# Reshaping a minibinder against a GIY-YIG domain-containing protein

An isoleucine on a surface loop is the most distinctive residue of our site on the target, a GIY-YIG domain-containing protein. It offers a greasy foothold beside a threonine, a lysine and several acidic side chains.

Target sequence: MASLDMHGAYDLSLAKIDELVTKISHGNYALGVINQNTHKFVVKYVGRAEEDLNVRLKQHVGKYPKFKFSYAASPQAAFEKVCRNFHDFGGTQKLGNTVHPKPPVHADWKCPCCGTSVD

Starting minibinder, 76 residues: NSSRWETFIIRVGRAERYRVKVEVDPDGRIREMLGPYGLSEREARELIRKLAEAARREGIRLRPEREEEFLRRLLQ

Folding the sequences together gives this model.
């Protein structure tokens, strides 16, 4: 039912990130594992990068074996997508995410699913 | 005797920036490139030209036969 609409899954390694994520751009990612029986990607964490997706992904090397990614047209698009991914895959109840995604302090963006915004 | 990887950040057009990694052989020649896909012909040619210029400043050379191959990859 739920879809990330992302490329992958790929090994979450410095080498693969540099091979695949060559644009310095905003974007979205999901971290997770491959279910050995179904061979499907199981989402464990969702996130975004506002500036440089390559750098953000590298910060997670070692936390999960696999990642998916997509570029976003803007930082706001990345925020809105991470919000949808967060809700679609079960929020803090199901994901390793400990809090709802927050927009930048100066932004007036709101989560399209629940209205969460900057404090 | 071994090759090394070098990273170049190349700006194409007004705002797009790409992280381009190249494998440099011991003779200072680019053996391999990891770069973006799906560029327009103009963008790809701009990227290759700027990469060659940036590499040359570091004593690294991009040979013409490799330029054509890398151009094709950037357009994919």
């Amino acid at each position: 039912m739920a879809s990330l609409d992302m490329h992958g899954a790929y090994d979450l390694s410095l080498a693969k990130i540099d091979e695949l994520v060559t644009k310095i751009s905003h974007g979205n990612y999901a971290l997770g594992v491959i279910n050995q029986n179904t061979h499907k990607f199981v989402v464990k964490y969702v996130g975004r990068a506002e500036e440089d997706l390559n750098v953000r992904l590298k910060q997670h090397v070692g936390k999960y074996p696999k990642f998916k990614f997509s570029y976003a047209a803007s930082p706001q698009a990345a925020f809105e997508k991470v919000c949808r991914n967060f809700h679609d895959f079960g929020g803090t109840q199901k994901l390793g995410n400990t809090v709802h995604p927050k927009p930048p302090v100066h932004a007036d963006w709101k989560c399209p699913c629940c209205g969460t915004s900057v404090d | 005797n071994s090759s090394r990887w070098e990273t170049f950040i190349i700006r194409v057009g007004r705002a797009e920036r790409y992280r381009v990694k190249v494998e440099v052989d011991p003779d200072g020649r680019i053996r391999e490139m990891l770069g973006p896909y799906g560029l327009s012909e103009r963008e790809a040619r701009e990227l290759i030209r700027k990469l060659a210029e940036a590499a040359r400043r570091e004593g690294i050379r991009l040979r013409p036969e490799r330029e054509e191959e890398f151009l094709r990859r950037l357009l994919q």

Nothing here has been measured: the structures and the effects on binding all come from a structure prediction model.

The binder's second strand lies along the target loop, with binder R17 and R19 making backbone hydrogen bonds to target I24 and T22, respectively. Both arginines, along with binder I9, also rest against I24.

Each variant is built on the best design so far, called the template, and compared with it. Replacements are always in the binder.

## Y18G, L34K and G35S

Binder Y18 leans on target K23, L34 on the third strand meets target E19, and the loop residue G35 grazes target T22. Our model suggests that replacing all three severely hinders recognition of the target. No reliable complex emerges. Glycine may both remove packing and loosen the strand, though its effect cannot be separated from the others.

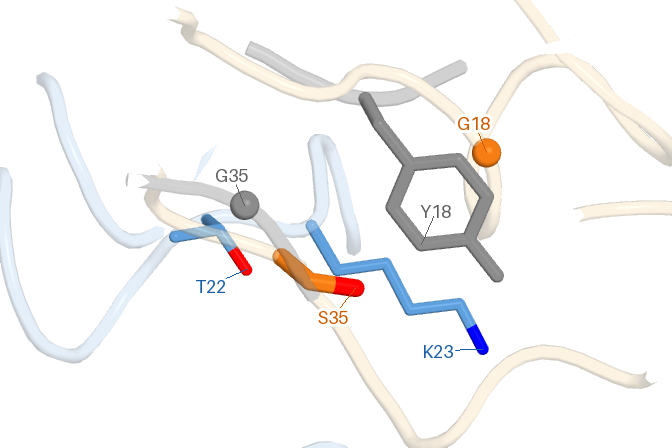
Y18G and G35S overlaid on the template's pose near target T22 and K23, with old side chains gray, new ones orange and target residues blue. Here and below, any dashes link polar atoms that lie close in one sampled model; the text follows the consensus of the predictions, so the two can differ.

## R19N and P36Y

Binder R19 forms a salt bridge with target D52, lies against I24 and N54, and hydrogen-bonds to the latter. Binder P36, in a loop, skims target T22. Swapped into the template, R19N and P36Y greatly impair predicted binding. The binder's placement becomes uncertain, perhaps because asparagine has neither arginine's reach nor its charge.

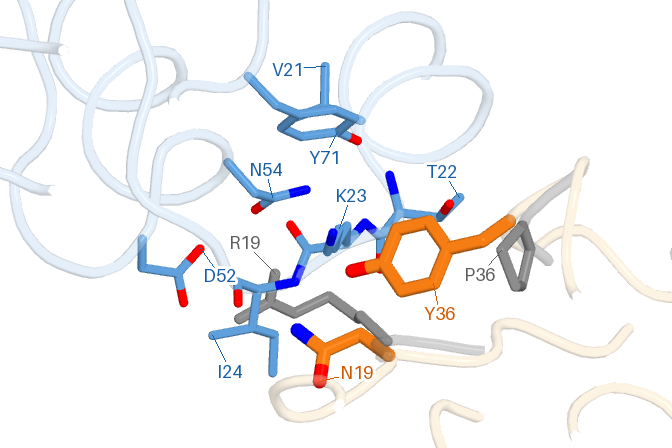
R19N and P36Y on the template's pose, near target T22, I24, D52 and N54.

## E16Y, Y18E and R19S

On the second strand, binder E16 forms a salt bridge with target K23, Y18 rests on that same lysine, and R19 reaches target D52. For binding, these replacements are predicted to be highly detrimental. The model cannot settle on a complex, plausibly because both salt bridges lose their binder partners.

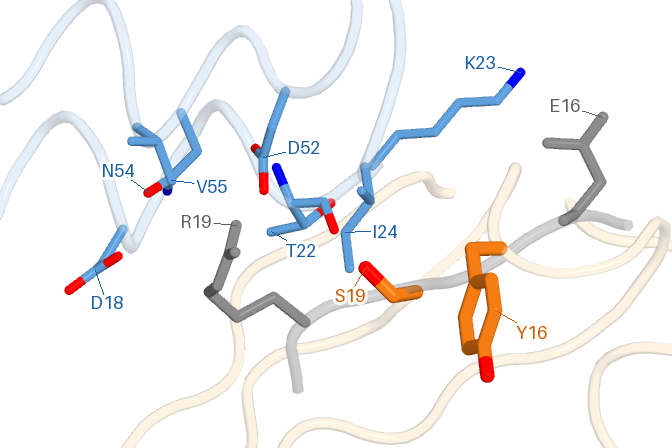
R19S and E16Y on the template's pose, near target K23, I24 and D52.

## E16N, R17E and R19H

Binder E16 pairs with target K23, R17 covers target I24, and R19 pairs with target D52. Our model suggests that this combination hinders recognition. No dependable arrangement appears. The strand loses positive charge, which may suit this largely acidic site poorly.

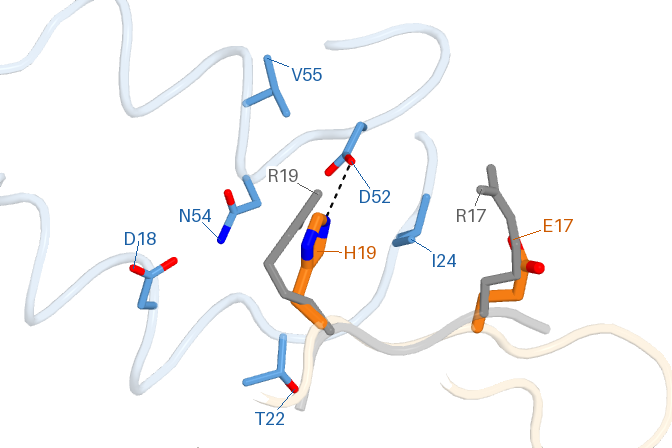
R19H and R17E near target T22, I24 and D52.

## G35T

Binder G35, just past the third strand, only brushes target T22. Placed in the template, G35T impairs modelled binding and leaves the docking uncertain. The loop probably needs either glycine's small size or its unusual backbone freedom.

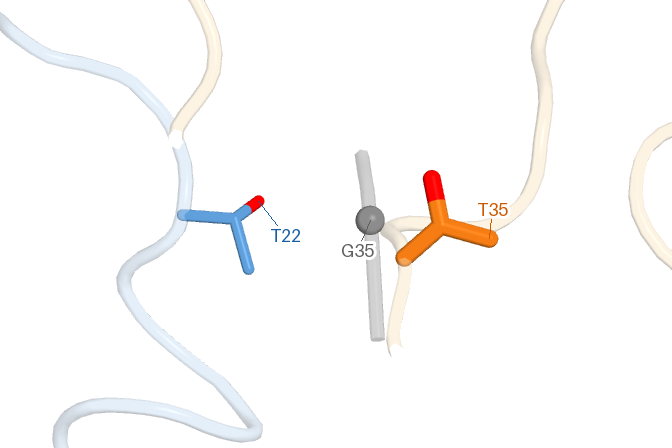
G35T beside target T22.

## L34I and E69R

Binder L34 sits against target E19, while E69, in the second helix, has no lasting target contact. For binding, the pair is predicted to be beneficial, and this variant becomes the template.

The new I34 only grazes target D18 and E19, and binder R69 makes no steady contact, so the contacts do not explain the gain. Isoleucine's preference for strands could help, as could the extra positive charge.

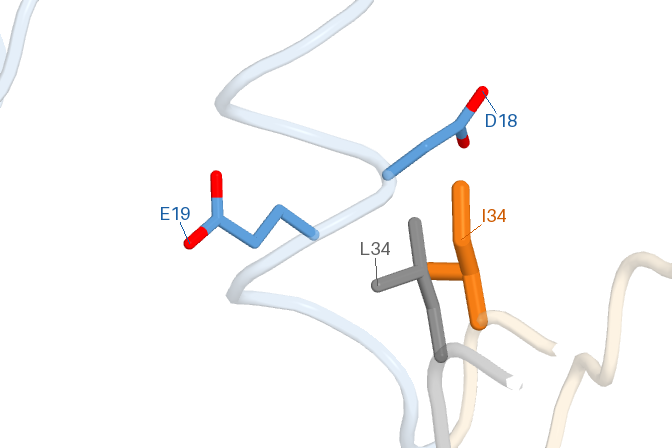
L34I beside target D18 and E19.

## V24P and G35N

Binder V24 belongs to the second strand but does not engage the target, whereas G35 lies near target T22. Our model suggests that these replacements strongly hinder recognition. It finds no convincing fit. Proline lacks the backbone NH that strands use for pairing, and asparagine may disturb the loop as threonine seems to.

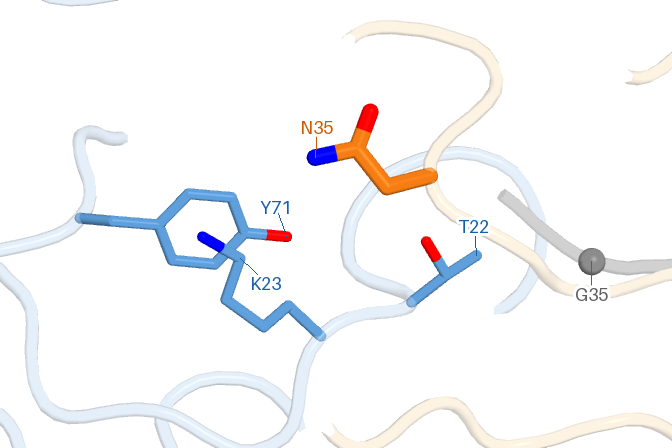
G35N on the template's pose, near target T22, K23 and Y71.

## R19W and I34K

Binder R19 still touches target I24, N54 and D52, while I34 skims target D18 and E19. Introduced together, R19W and I34K sharply impair predicted binding. The complex is no longer well defined. Lysine might seem suited to its acidic neighbors, but any benefit may be outweighed by bulky, neutral tryptophan's inability to form the salt bridge.

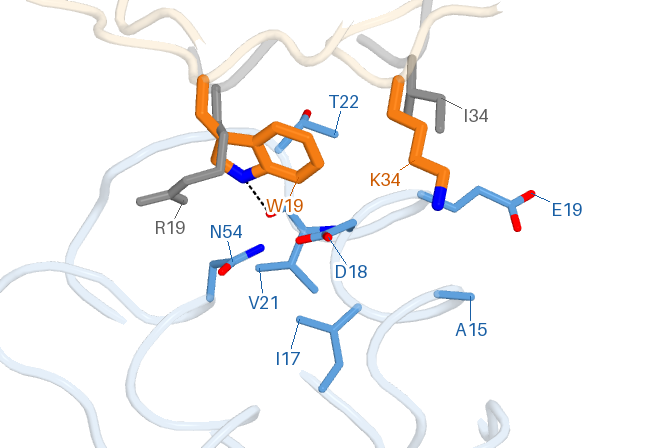
R19W and I34K near target D18, E19, T22 and N54.

## R19E and P36I

Binder R19 pairs with target D52, and in this template P36 nestles against target T22. The computed effect of replacing both is very detrimental, with no trustworthy placement. A likely contributor is repulsion between the new glutamate and target D52.

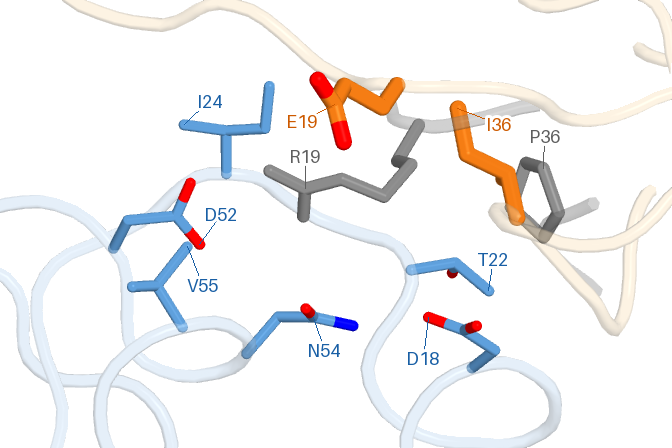
R19E and P36I on the template's pose, near target T22, I24 and D52.

## L74A

Binder L74 sits in the second helix, without a persistent target contact. Our model suggests that L74A greatly enhances recognition, and it joins L34I and E69R in the template.

The alanine does not engage the target either. The new contacts appear elsewhere: binder Y37, in a loop, now presses against target L20 and hydrogen-bonds to its backbone. Trimming the leucine may let the binder settle differently, bringing that tyrosine within reach.

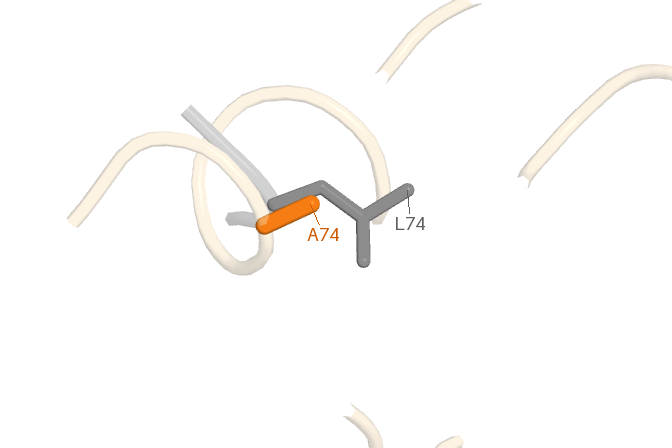
L74A, with no target residue close enough to draw.

## P64D

Binder P64, also in the second helix, has no regular partner on the target. Swapped into the template, P64D impairs predicted binding. Aspartate finds no partner either, so the contacts leave this loss unexplained.

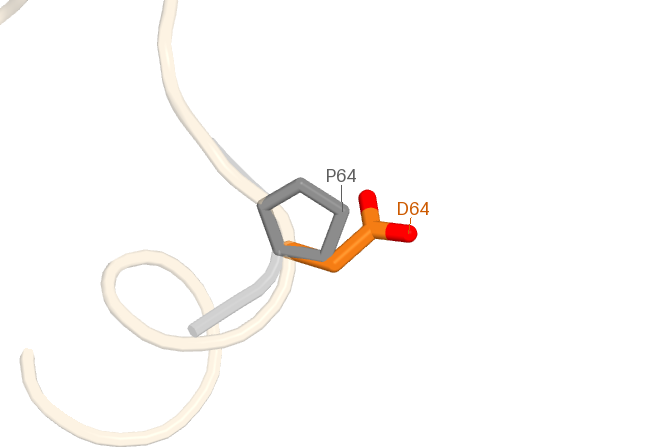
P64D, with no target residue in drawing range.

## Y18E and K21N

Binder Y18 rests on target K23, and binder K21 lies against target D18 in a salt bridge. For binding, this pair is expected to be severely detrimental. The model cannot dock the variant with confidence. Glutamate could attract a lysine, but that may not compensate for losing both the aromatic surface and the salt bridge.

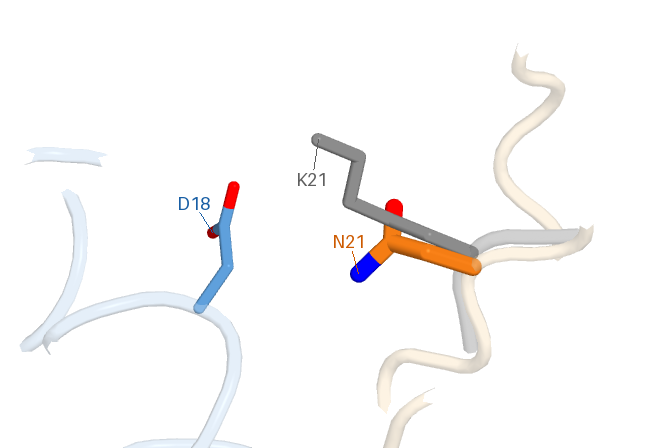
K21N on the template's pose, beside target D18.

## Y18L, R19F and Y37S

Binder Y18 meets target K23, R19 spans target I24, N54 and D52, and Y37 holds target L20. Our model suggests that these replacements badly hinder recognition. No clear binding mode survives. Hydrophobic bulk probably cannot stand in for arginine's charge, and serine is much shorter than tyrosine.

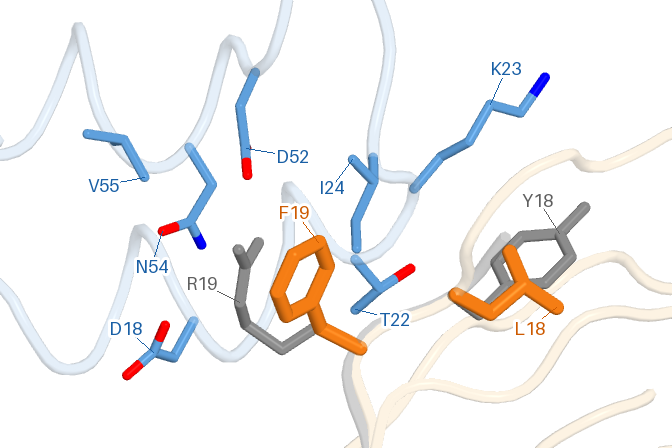
R19F and Y18L on the template's pose, near target K23, I24 and D52.

## G28I

Binder G28 lies in the loop between the second and third strands, with no steady target contact. In the template, G28I drastically impairs modelled binding and leaves the binder's position unresolved. The cause is presumably structural, since turns often need backbone angles that isoleucine adopts poorly.

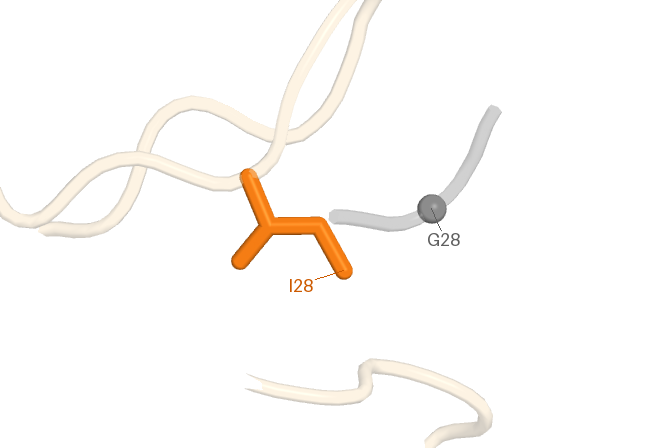
G28I, with no target residue near enough to show.

## R14S and E58R

Neither binder R14, in a loop, nor E58, in the first helix, consistently touches the target. For binding, replacing them is predicted to be detrimental. The new residues also stay out of contact, leaving the cause unclear.

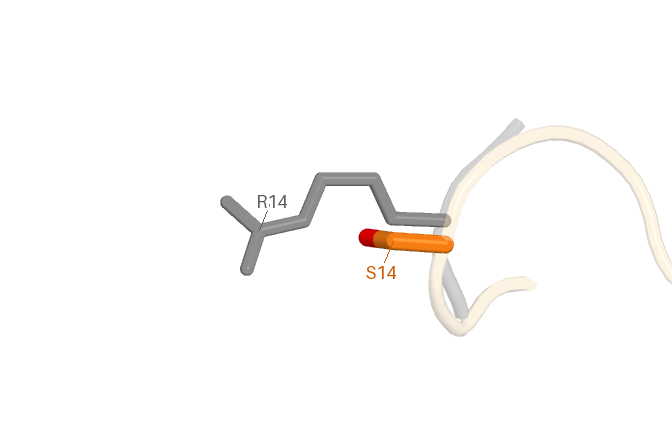
R14S, with no target residue close enough to draw.

## K21T and P36V

Binder K21 pairs with target D18, and P36 rests against target T22. Our model suggests that these replacements greatly hinder recognition. It offers no reliable complex. Losing the salt bridge may be responsible, or the loop may need proline's rigidity.

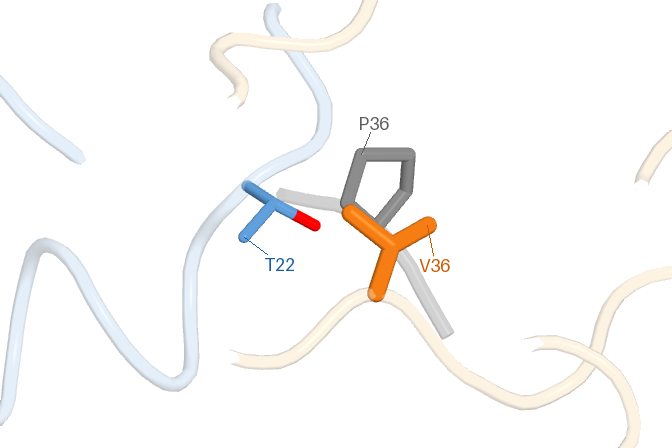
P36V beside target T22.

## R11Q, I30V and R63E

Binder R11 is on the first strand, I30 and R63 are in loops, and none has a lasting target contact. Swapped in together, the replacements boost predicted binding, and all three are carried forward. The new residues do not engage the target either. An indirect effect on the fold is possible, but no single replacement can take the credit.

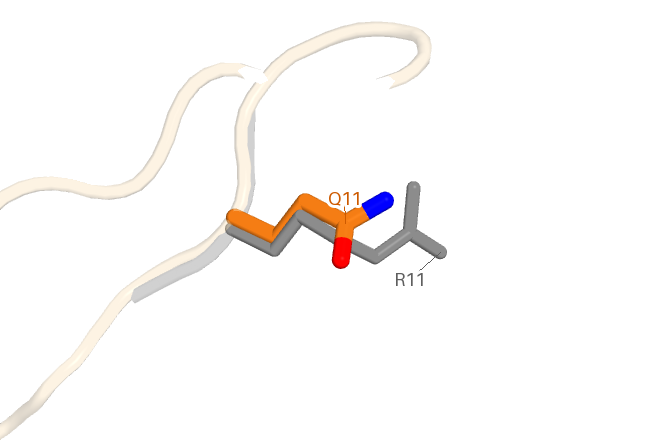
R11Q, with no target residue in drawing range.

## G35K

Binder G35 now lightly touches target E19 and T22. For binding, G35K is predicted to be strongly detrimental. The model loses track of the binder's position, although lysine could in principle pair with target E19. As with threonine and asparagine, crowding or backbone strain seems likely.

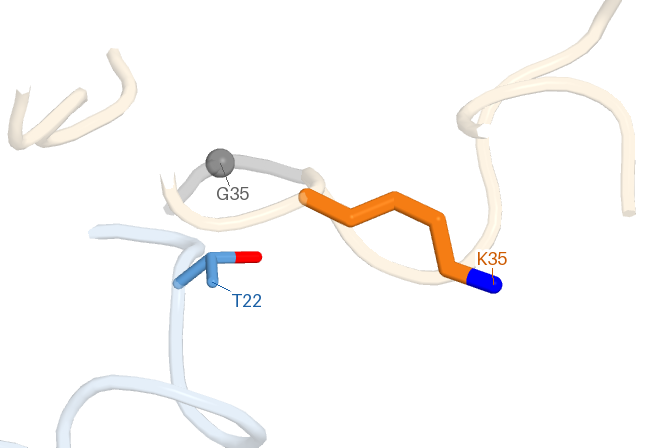
G35K on the template's pose, beside target T22.

## The final design and what the target wants

The best design carries R11Q, I30V, L34I, R63E, E69R and L74A, and is predicted to bind far better than the start.

Final sequence: NSSRWETFIIQVGRAERYRVKVEVDPDGRVREMIGPYGLSEREARELIRKLAEAARREGIRLEPEREERFLRRALQ

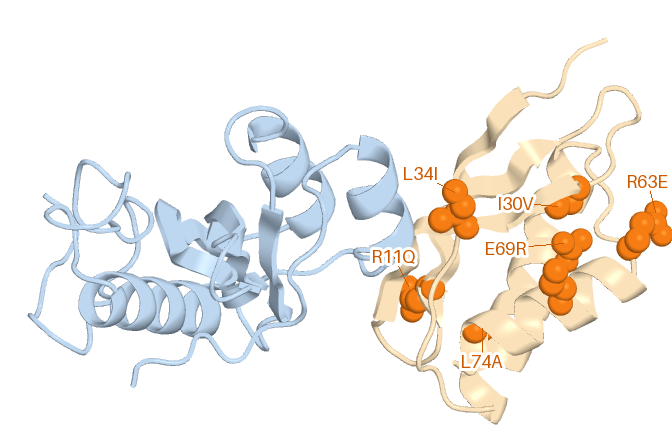
The final complex, with the target pale blue, the binder pale orange and side chains that differ from the start as orange spheres.

Its interface is confidently modelled and includes a hydrogen bond from binder R73 to the backbone of target E19. None of the retained replacements makes a steady target contact, so their benefit appears indirect.

The predictions favor a binder strand that pairs with the backbone of target T22 and I24, while binder I9, R17 and R19 cover that isoleucine. Along the strand, they favor matched charges: arginine at 19 for target D52, lysine at 21 for target D18, and glutamate at 16, with an aromatic ring at 18, for target K23. These preferences are inferred from contacts and combined replacements, since none of these positions is tested alone.

In the binder's nearby loop, the favored design has proline at 36 against target T22 and tyrosine at 37 against target L20, apparently helped by a small side chain at binder position 74. The predictions argue against stripping the strand's salt bridges, against giving binder G28 or G35 a bulkier residue and, more tentatively, against putting proline in the strand.